The target is the sulfur carrier subunit of molybdopterin synthase from an unclassified member of the Euryarchaeota.

Target sequence: MRVTVRLMGPYKRAAGIDGDVALDVREPTLGGVLEALAERFPEAGRKLRRSRGKIDPAVWVVLNDAVLRGATPAHAVKDGDRIAFVPIVGGGLR

The binder is a 66-residue minibinder with this starting sequence: SDEEDDSSSSIASDVRFLRRLWRKLKAAVAAAAEKGGEDDEELETLRTMLRQLRRVIIAIAAELLS

Here is the predicted structure of the unmutated complex.
Amino acid sequence: MRVTVRLMGPYKRAAGIDGDVALDVREPTLGGVLEALAERFPEAGRKLRRSRGKIDPAVWVVLNDAVLRGATPAHAVKDGDRIAFVPIVGGGLR
Amino acid sequence: SDEEDDSSSSIASDVRFLRRLWRKLKAAVAAAAEKGGEDDEELETLRTMLRQLRRVIIAIAAELLS
């Protein structure tokens, strides 16, 4: 299945891309999207994850213009979905 | 047309995307505030997200100016 991903800020710079990227994803989940990202953009994929299988809490996942609160790798994704990874500055600051 | 024309696949496009998201969040805050009562925790969560998103928009927009 195929999805469109938007990277911003440090993730965009780590990937070296200038726009949205289309990815072929095997597993229809955010985990599958992150694996596809890590295969194509290893540094960006590493920055988006804290530990194996977990998404960095300092990033918002926006699925089809809706912020996913508490996004997990198991969250379902379908063909044609648009996913954005938004860096939340100061996630570790108060 | 011009190189300054919003570069719709780049930082300017990111700012527009985030402003749309910010508008949706503002509407959600307004709706939660109107319901009142039991949604105080939800309202504060949404207000926190709104503040965080505002900071992100400012930071990314600053990249556009440099």
């Amino acid at each position: 299945m195929r999805v469109t991903v938007r990277l911003m800020g440090p993730y965009k710079r780590a990937a070296g891309i200038d726009g949205d990227v289309a990815l072929d994803v095997r597993e229809p989940t955010l985990g599958g999207v992150l694996e596809a990202l890590a295969e194509r953009f290893p540094e960006a994929g590493r920055k988006l994850r804290r530990s194996r299988g977990k998404i960095d809490p300092a990033v918002w996942v926006v699925l089809n213009d809706a912020v996913l609160r508490g996004a997990t790798p198991a969250h379902a994704v379908k063909d044609g979905d648009r996913i954005a990874f938004v860096p939340i500055v100061g996630g570790g600051l108060r | 047309s011009d190189e300054e024309d919003d570069s719709s696949s780049s930082i300017a496009s990111d700012v527009r995307f985030l402003r749309r998201l910010w508008r949706k969040l503002k509407a959600a805050v307004a709706a939660a505030a109107e319901k009142g009562g039991e949604d105080d925790e939800e309202l504060e969560t949404l207000r926190t997200m709104l503040r965080q998103l505002r900071r992100v928009i400012i930071a990314i927009a600053a990249e556009l100016l440099s």

The site on the target is a largely hydrophobic patch, formed by strand residues W60, V62, A84 and V86 and loop residues M8, V67 and I88, together with charged R6, K12, R13, D18 and R69. The binder meets it with helices 1 and 2. All structures here, and all verdicts on whether a swap strengthens, weakens or maintains binding, come from computation rather than measurement. Each design makes one swap in the best design so far and is compared with it.

## Design 1: E42D

Problem: What does shortening an acidic side chain on helix 2 with E42D do to the starting design?

Solution: The design ranks about the same. Both glutamate and aspartate form a salt bridge with target R69, so this pairing seems to tolerate either length. The swap is not kept.

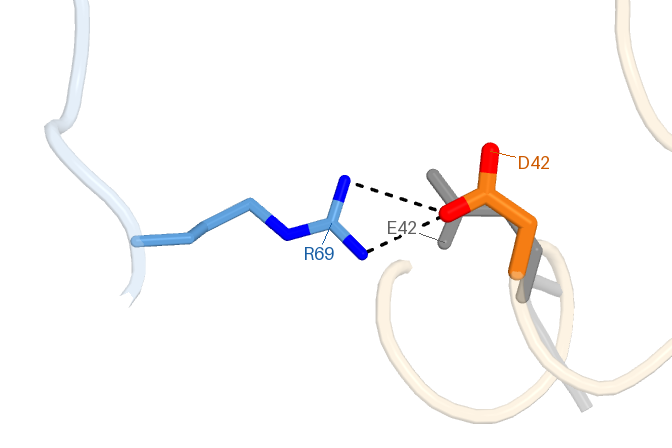
E42D is shown beside target R69, with the old side chain in gray, the new one in orange and the target residue in blue. Here and below, any dashes link polar atoms that lie close in one sampled model; only those that persist from model to model count as bonds in the text.

## Design 2: I11T

Problem: How does I11T, which makes a helix 1 side chain smaller and more polar, fare?

Solution: The predicted effect is neutral. Isoleucine and threonine each only graze target K12, which probably leaves little to gain or lose. The binder keeps I11.

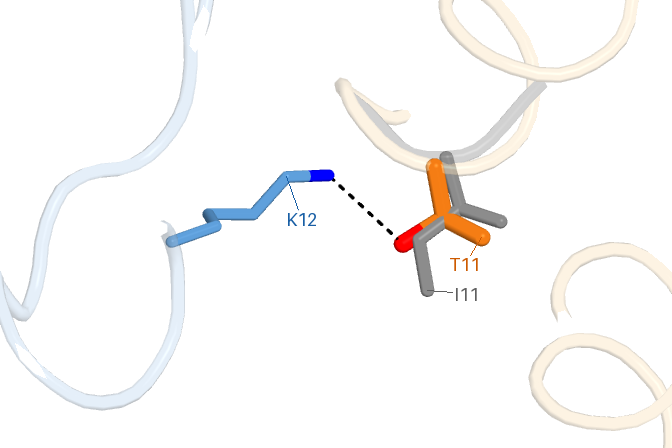
I11T is shown with target K12.

## Design 3: D14E

Problem: D14E lengthens a helix 1 side chain while preserving its charge. What follows?

Solution: The design ranks worse. Binder D14 forms salt bridges with target R6 and K12 and rests against M8; glutamate retains K12 and M8 but loses R6. Also gone are binder S13's backbone hydrogen bond to target R6, binder I60's contact with target M8 and binder E63's salt bridge with target R13. The extra length may disturb how the binder sits, and D14 stays.

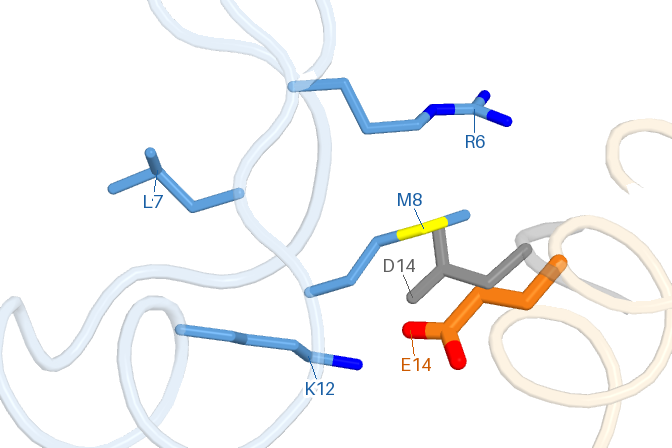
D14E is shown among target R6, L7, M8 and K12.

## Design 4: L18F

Problem: What happens when L18F puts an aromatic ring on helix 1?

Solution: The calculation disfavors it. Like leucine, phenylalanine lies against target M8 and V86, but the surroundings shift. Binder F17 gains target V86, and binder R20 and K24 reach target D65. Meanwhile, binder D14 and I60 lose target M8, and binder E63 loses target R13. The ring seems to fit only at its neighbors' expense, so L18 remains.

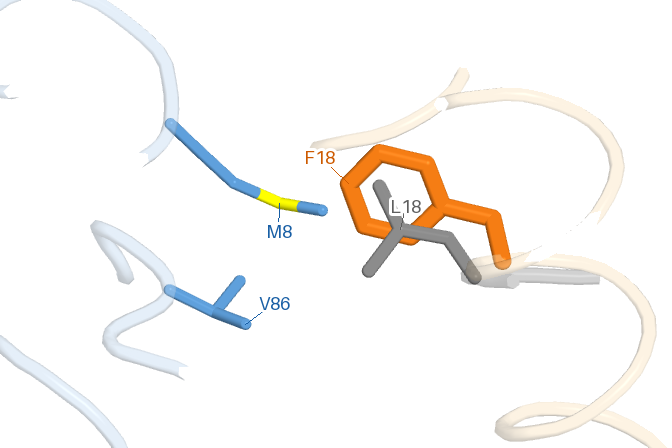
L18F is shown with target M8 and V86.

## Design 5: I60P

Problem: How does the binder respond to I60P in helix 2?

Solution: This swap is expected to hurt. Isoleucine sits against target M8, whereas proline makes no lasting contact with the target. Proline also lacks the backbone NH used in helical hydrogen bonds, so it may unsettle the helix. The swap is dropped.

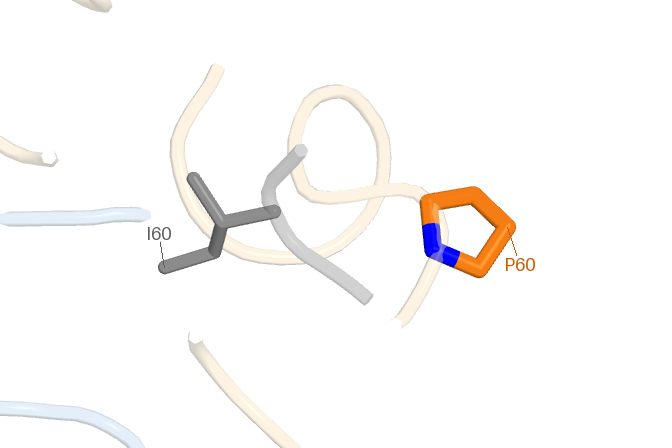
I60P is shown with the old binder laid onto the new pose and no target residue near enough to draw.

## Design 6: M49F

Problem: M49F trades a flexible hydrophobic side chain on helix 2 for a ring. How does it compare?

Solution: It comes out behind in the prediction. Methionine touches target W60, V67 and R69, while phenylalanine loses V67, though binder S10 gains contact with target D18. A flexible chain probably follows this surface better than a flat ring. The binder retains M49.

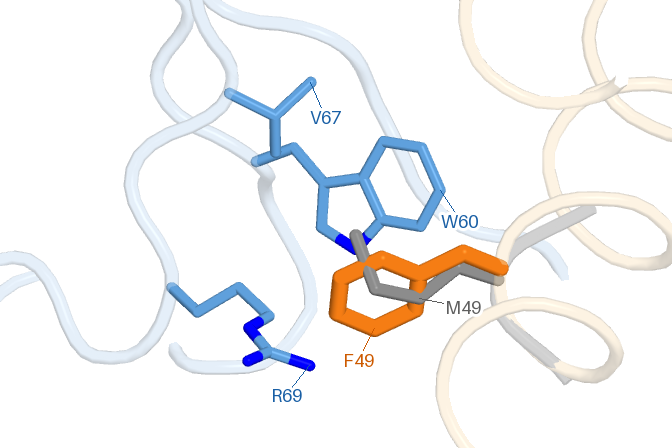
M49F is shown with target W60, V67 and R69.

## Design 7: D14I

Problem: What is the effect of making helix 1 more hydrophobic with D14I?

Solution: The predicted effect is negative. Isoleucine still meets target M8 but cannot form the salt bridges with R6 and K12. Binder S13 also loses its backbone hydrogen bond to target R6, and binder I60 leaves target M8. Hydrophobic contact alone appears insufficient at position 14, and the swap is discarded.

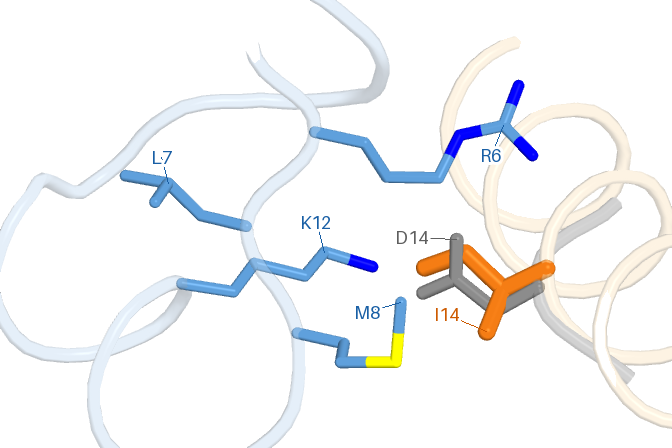
D14I is shown among target R6, L7, M8 and K12.

## Design 8: E63Q

Problem: Does removing a helix 2 charge with E63Q change the ranking?

Solution: The ranking is essentially unchanged. The salt bridge with target R13 gives way to a glancing contact, and binder S10 settles against target D18. That bridge apparently contributes little. The starting design is still the best design so far.

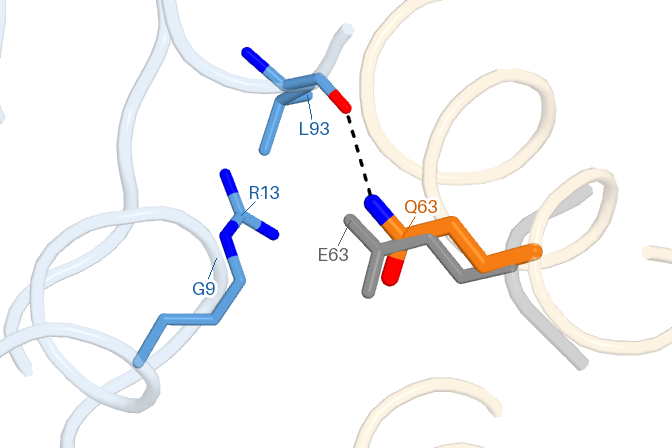
E63Q is shown with target G9, R13 and L93.

## Design 9: D6A

Problem: What comes of D6A, which removes a charge early in helix 1?

Solution: The design ranks better. Binder D6 has no stable contact with the target, while alanine brushes target D18, and binder S10 now nestles against D18 too. That S10 contact also appears in designs that do not improve, so it is an unlikely explanation on its own. Alanine may ease repulsion from the acidic D18 or stabilize the helix. D6A is carried forward.

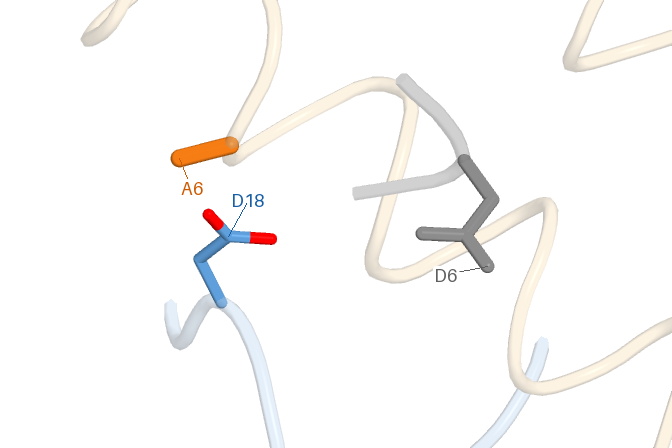
D6A is shown near target D18, with the old binder laid onto the new pose.

## Design 10: L53H

Problem: With D6A in place, how does L53H on helix 2 fare?

Solution: It ranks far worse. Leucine lies against target W60, but with histidine the binder cannot be placed reliably, so its new contacts are unknown. A polar ring plausibly suits this hydrophobic spot poorly. L53 stays.

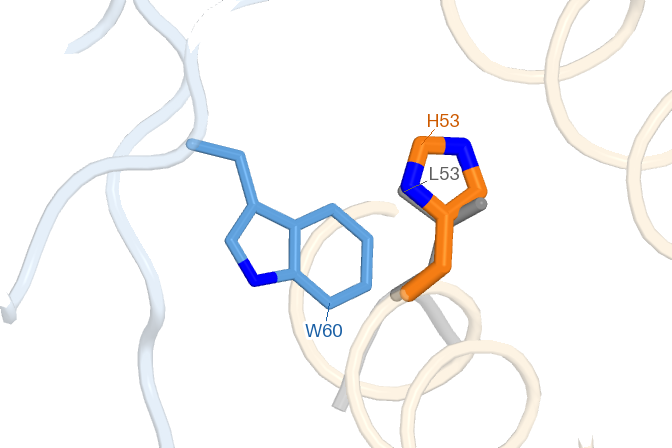
L53H is shown with target W60.

## Design 11: M49Y

Problem: What does a ring bearing a hydroxyl do on helix 2 in M49Y?

Solution: It is disfavored by the calculation. Tyrosine keeps methionine's contact with target W60 but loses V67 and R69. Binder K24 gains a hydrogen bond to the backbone of target D65, yet binder L21 loses target V62 and binder S13 loses its backbone hydrogen bond to target R6. As with phenylalanine, a rigid ring seems to fit poorly, and M49 is retained.

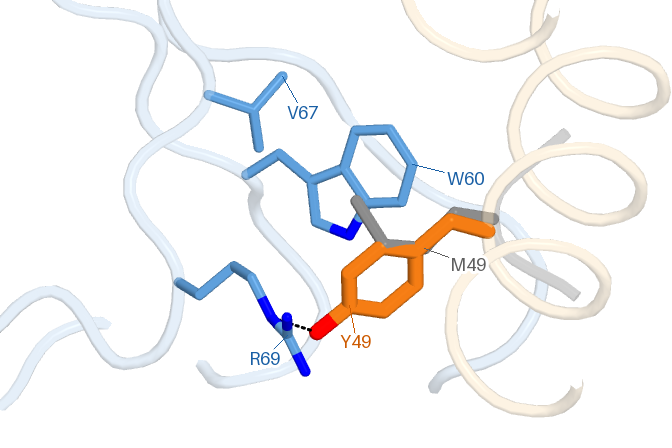
M49Y is shown with target W60, V67 and R69.

## Design 12: S13D

Problem: S13D adds a negative charge to helix 1. What is the result?

Solution: The two designs come out about level. Aspartate preserves the backbone hydrogen bond to target R6, loses serine's additional hydrogen bond to it and forms no salt bridge. The side chain's own bond therefore seems dispensable. The swap is not adopted.

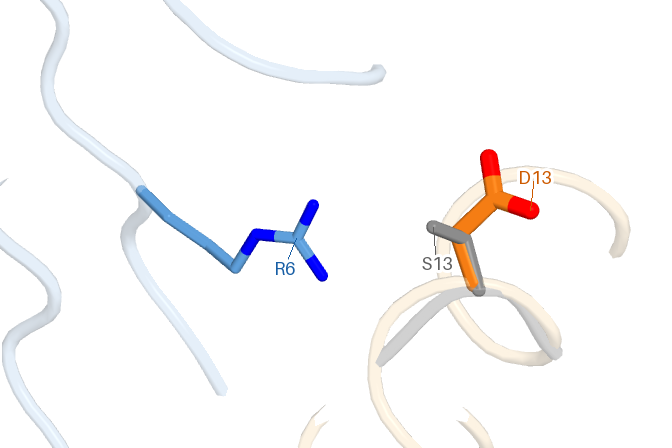
S13D is shown with target R6.

## Design 13: S7R

Problem: How does S7R, which places a long, positive side chain on helix 1, compare?

Solution: It comes out ahead in the prediction. Serine only skims target D18, whereas arginine forms a salt bridge with it, and binder S10 gains a hydrogen bond to the D18 backbone. Reach and complementary charge probably secure this end of the helix. The best design so far now carries D6A and S7R.

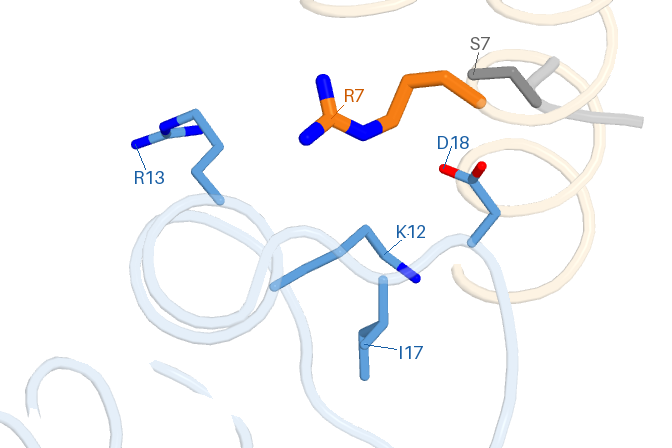
S7R is shown with target K12, R13, I17 and D18.

## Design 14: R7A

Problem: What happens when R7A trims that side chain to a methyl group?

Solution: The predicted effect is negative. The salt bridge with target D18 disappears, alanine finds no consistent partner, and binder A6 loses its contact with D18 as well. This supports the idea that arginine's reach and charge matter here. R7 is kept.

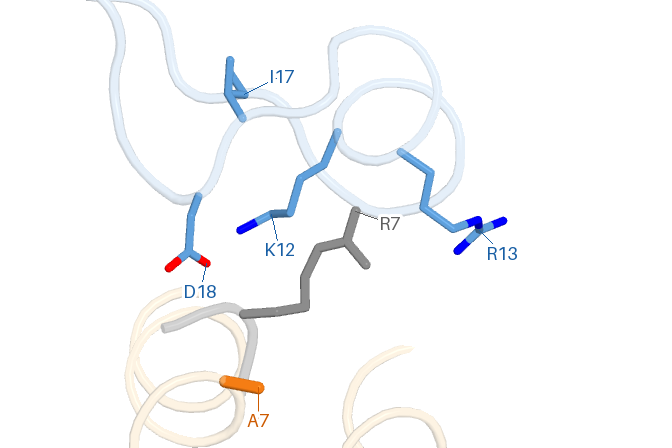
R7A is shown with target K12, R13, I17 and D18.

## Design 15: D14N

Problem: D14N replaces an acid on helix 1 with an amide of similar size. How does it rank?

Solution: The calculation favors it. Asparagine gives up the salt bridges with target R6 and K12, but it hydrogen-bonds to R6 and the backbone of target L7 while resting against R6 and M8. Binder S10 loses its hydrogen bond to the backbone of target D18.

Unlike aspartate, the amide can donate a hydrogen bond as well as accept one. Taken with the glutamate and isoleucine results, this suggests that position 14 needs a short, polar side chain more than a negative charge. D14N joins the best design so far.

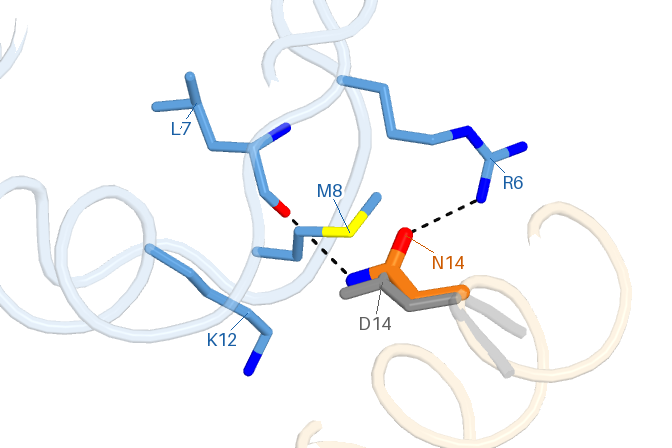
D14N is shown among target R6, L7, M8 and K12.

## Design 16: Q52F

Problem: What does adding hydrophobic bulk to helix 2 with Q52F do?

Solution: The design falls far behind in the prediction. Glutamine contacts target I88, and phenylalanine touches both I88 and target W60. These contacts do not explain so large a drop, a reminder that added packing need not improve a design. Q52 remains.

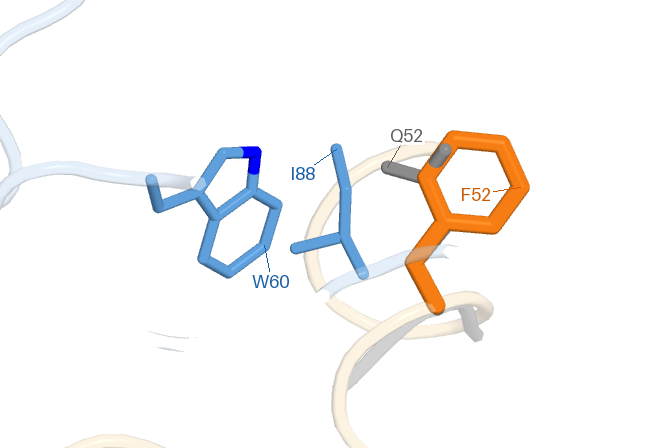
Q52F is shown with target W60 and I88.

## Design 17: D2E

Problem: How does D2E, a longer acid at the start of helix 1, affect the design?

Solution: It is expected neither to help nor to hurt. Neither residue makes sustained contact with the target, which probably explains the indifference. The swap is left out.

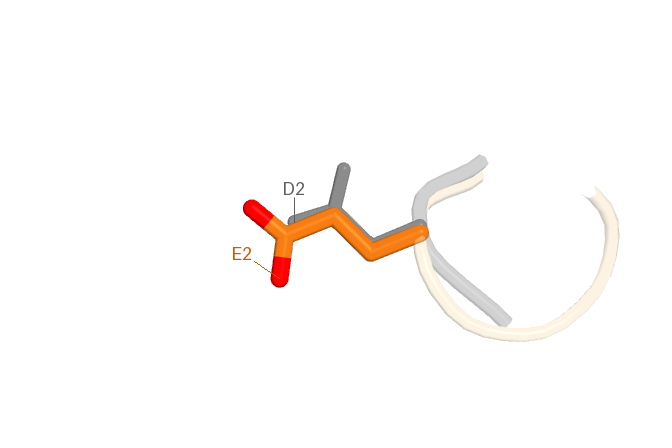
D2E is shown with no target residue near enough to draw.

## The overall best design

The best design is design 15, which combines D6A, S7R and D14N. It ranks far better than the start, and its interface is predicted with confidence.

Final sequence: SDEEDARSSSIASNVRFLRRLWRKLKAAVAAAAEKGGEDDEELETLRTMLRQLRRVIIAIAAELLS

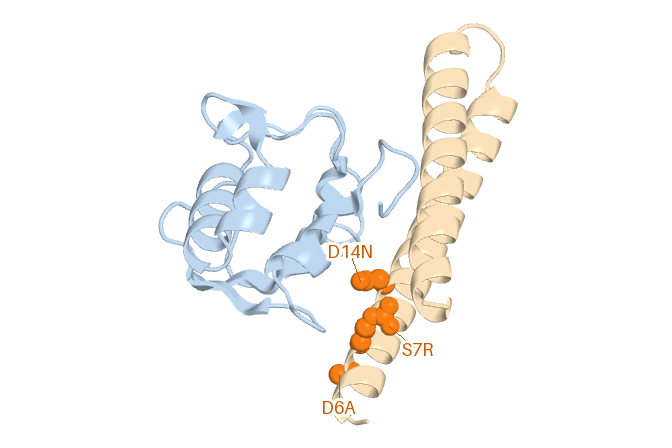
The whole final complex is shown with the target in pale blue, the binder in pale orange and the side chains changed by D6A, S7R and D14N as orange spheres.

## What this target wants

The predictions favor keeping the hydrophobic center intact. On helix 1, binder F17, L18 and L21 cover target M8, V62, V67, A84 and V86, although F17 and L21 are untested by swaps. On helix 2, binder M49 and L53 meet target W60, while binder Q52 and V56 meet target I88. Among the residues tried, flexible methionine is preferred at 49, leucine at 18 and 53, and glutamine at 52.

Around that center, the predictions favor a short amide at binder position 14, able to bond with target R6 and the L7 backbone. Near target D18, they prefer alanine to an acid at binder position 6, and arginine at 7. The arginine's salt bridge appears when it is introduced but is not among the final model's steady contacts, so its exact role is less certain. Binder positions 2, 11, 13, 42 and 63 tolerate the modest swaps tried.

The changes to avoid, according to the predictions, are a longer acid or a hydrophobic side chain at binder position 14, aromatic rings at 18 and 49, proline at 60 and, above all, phenylalanine at 52 or histidine at 53.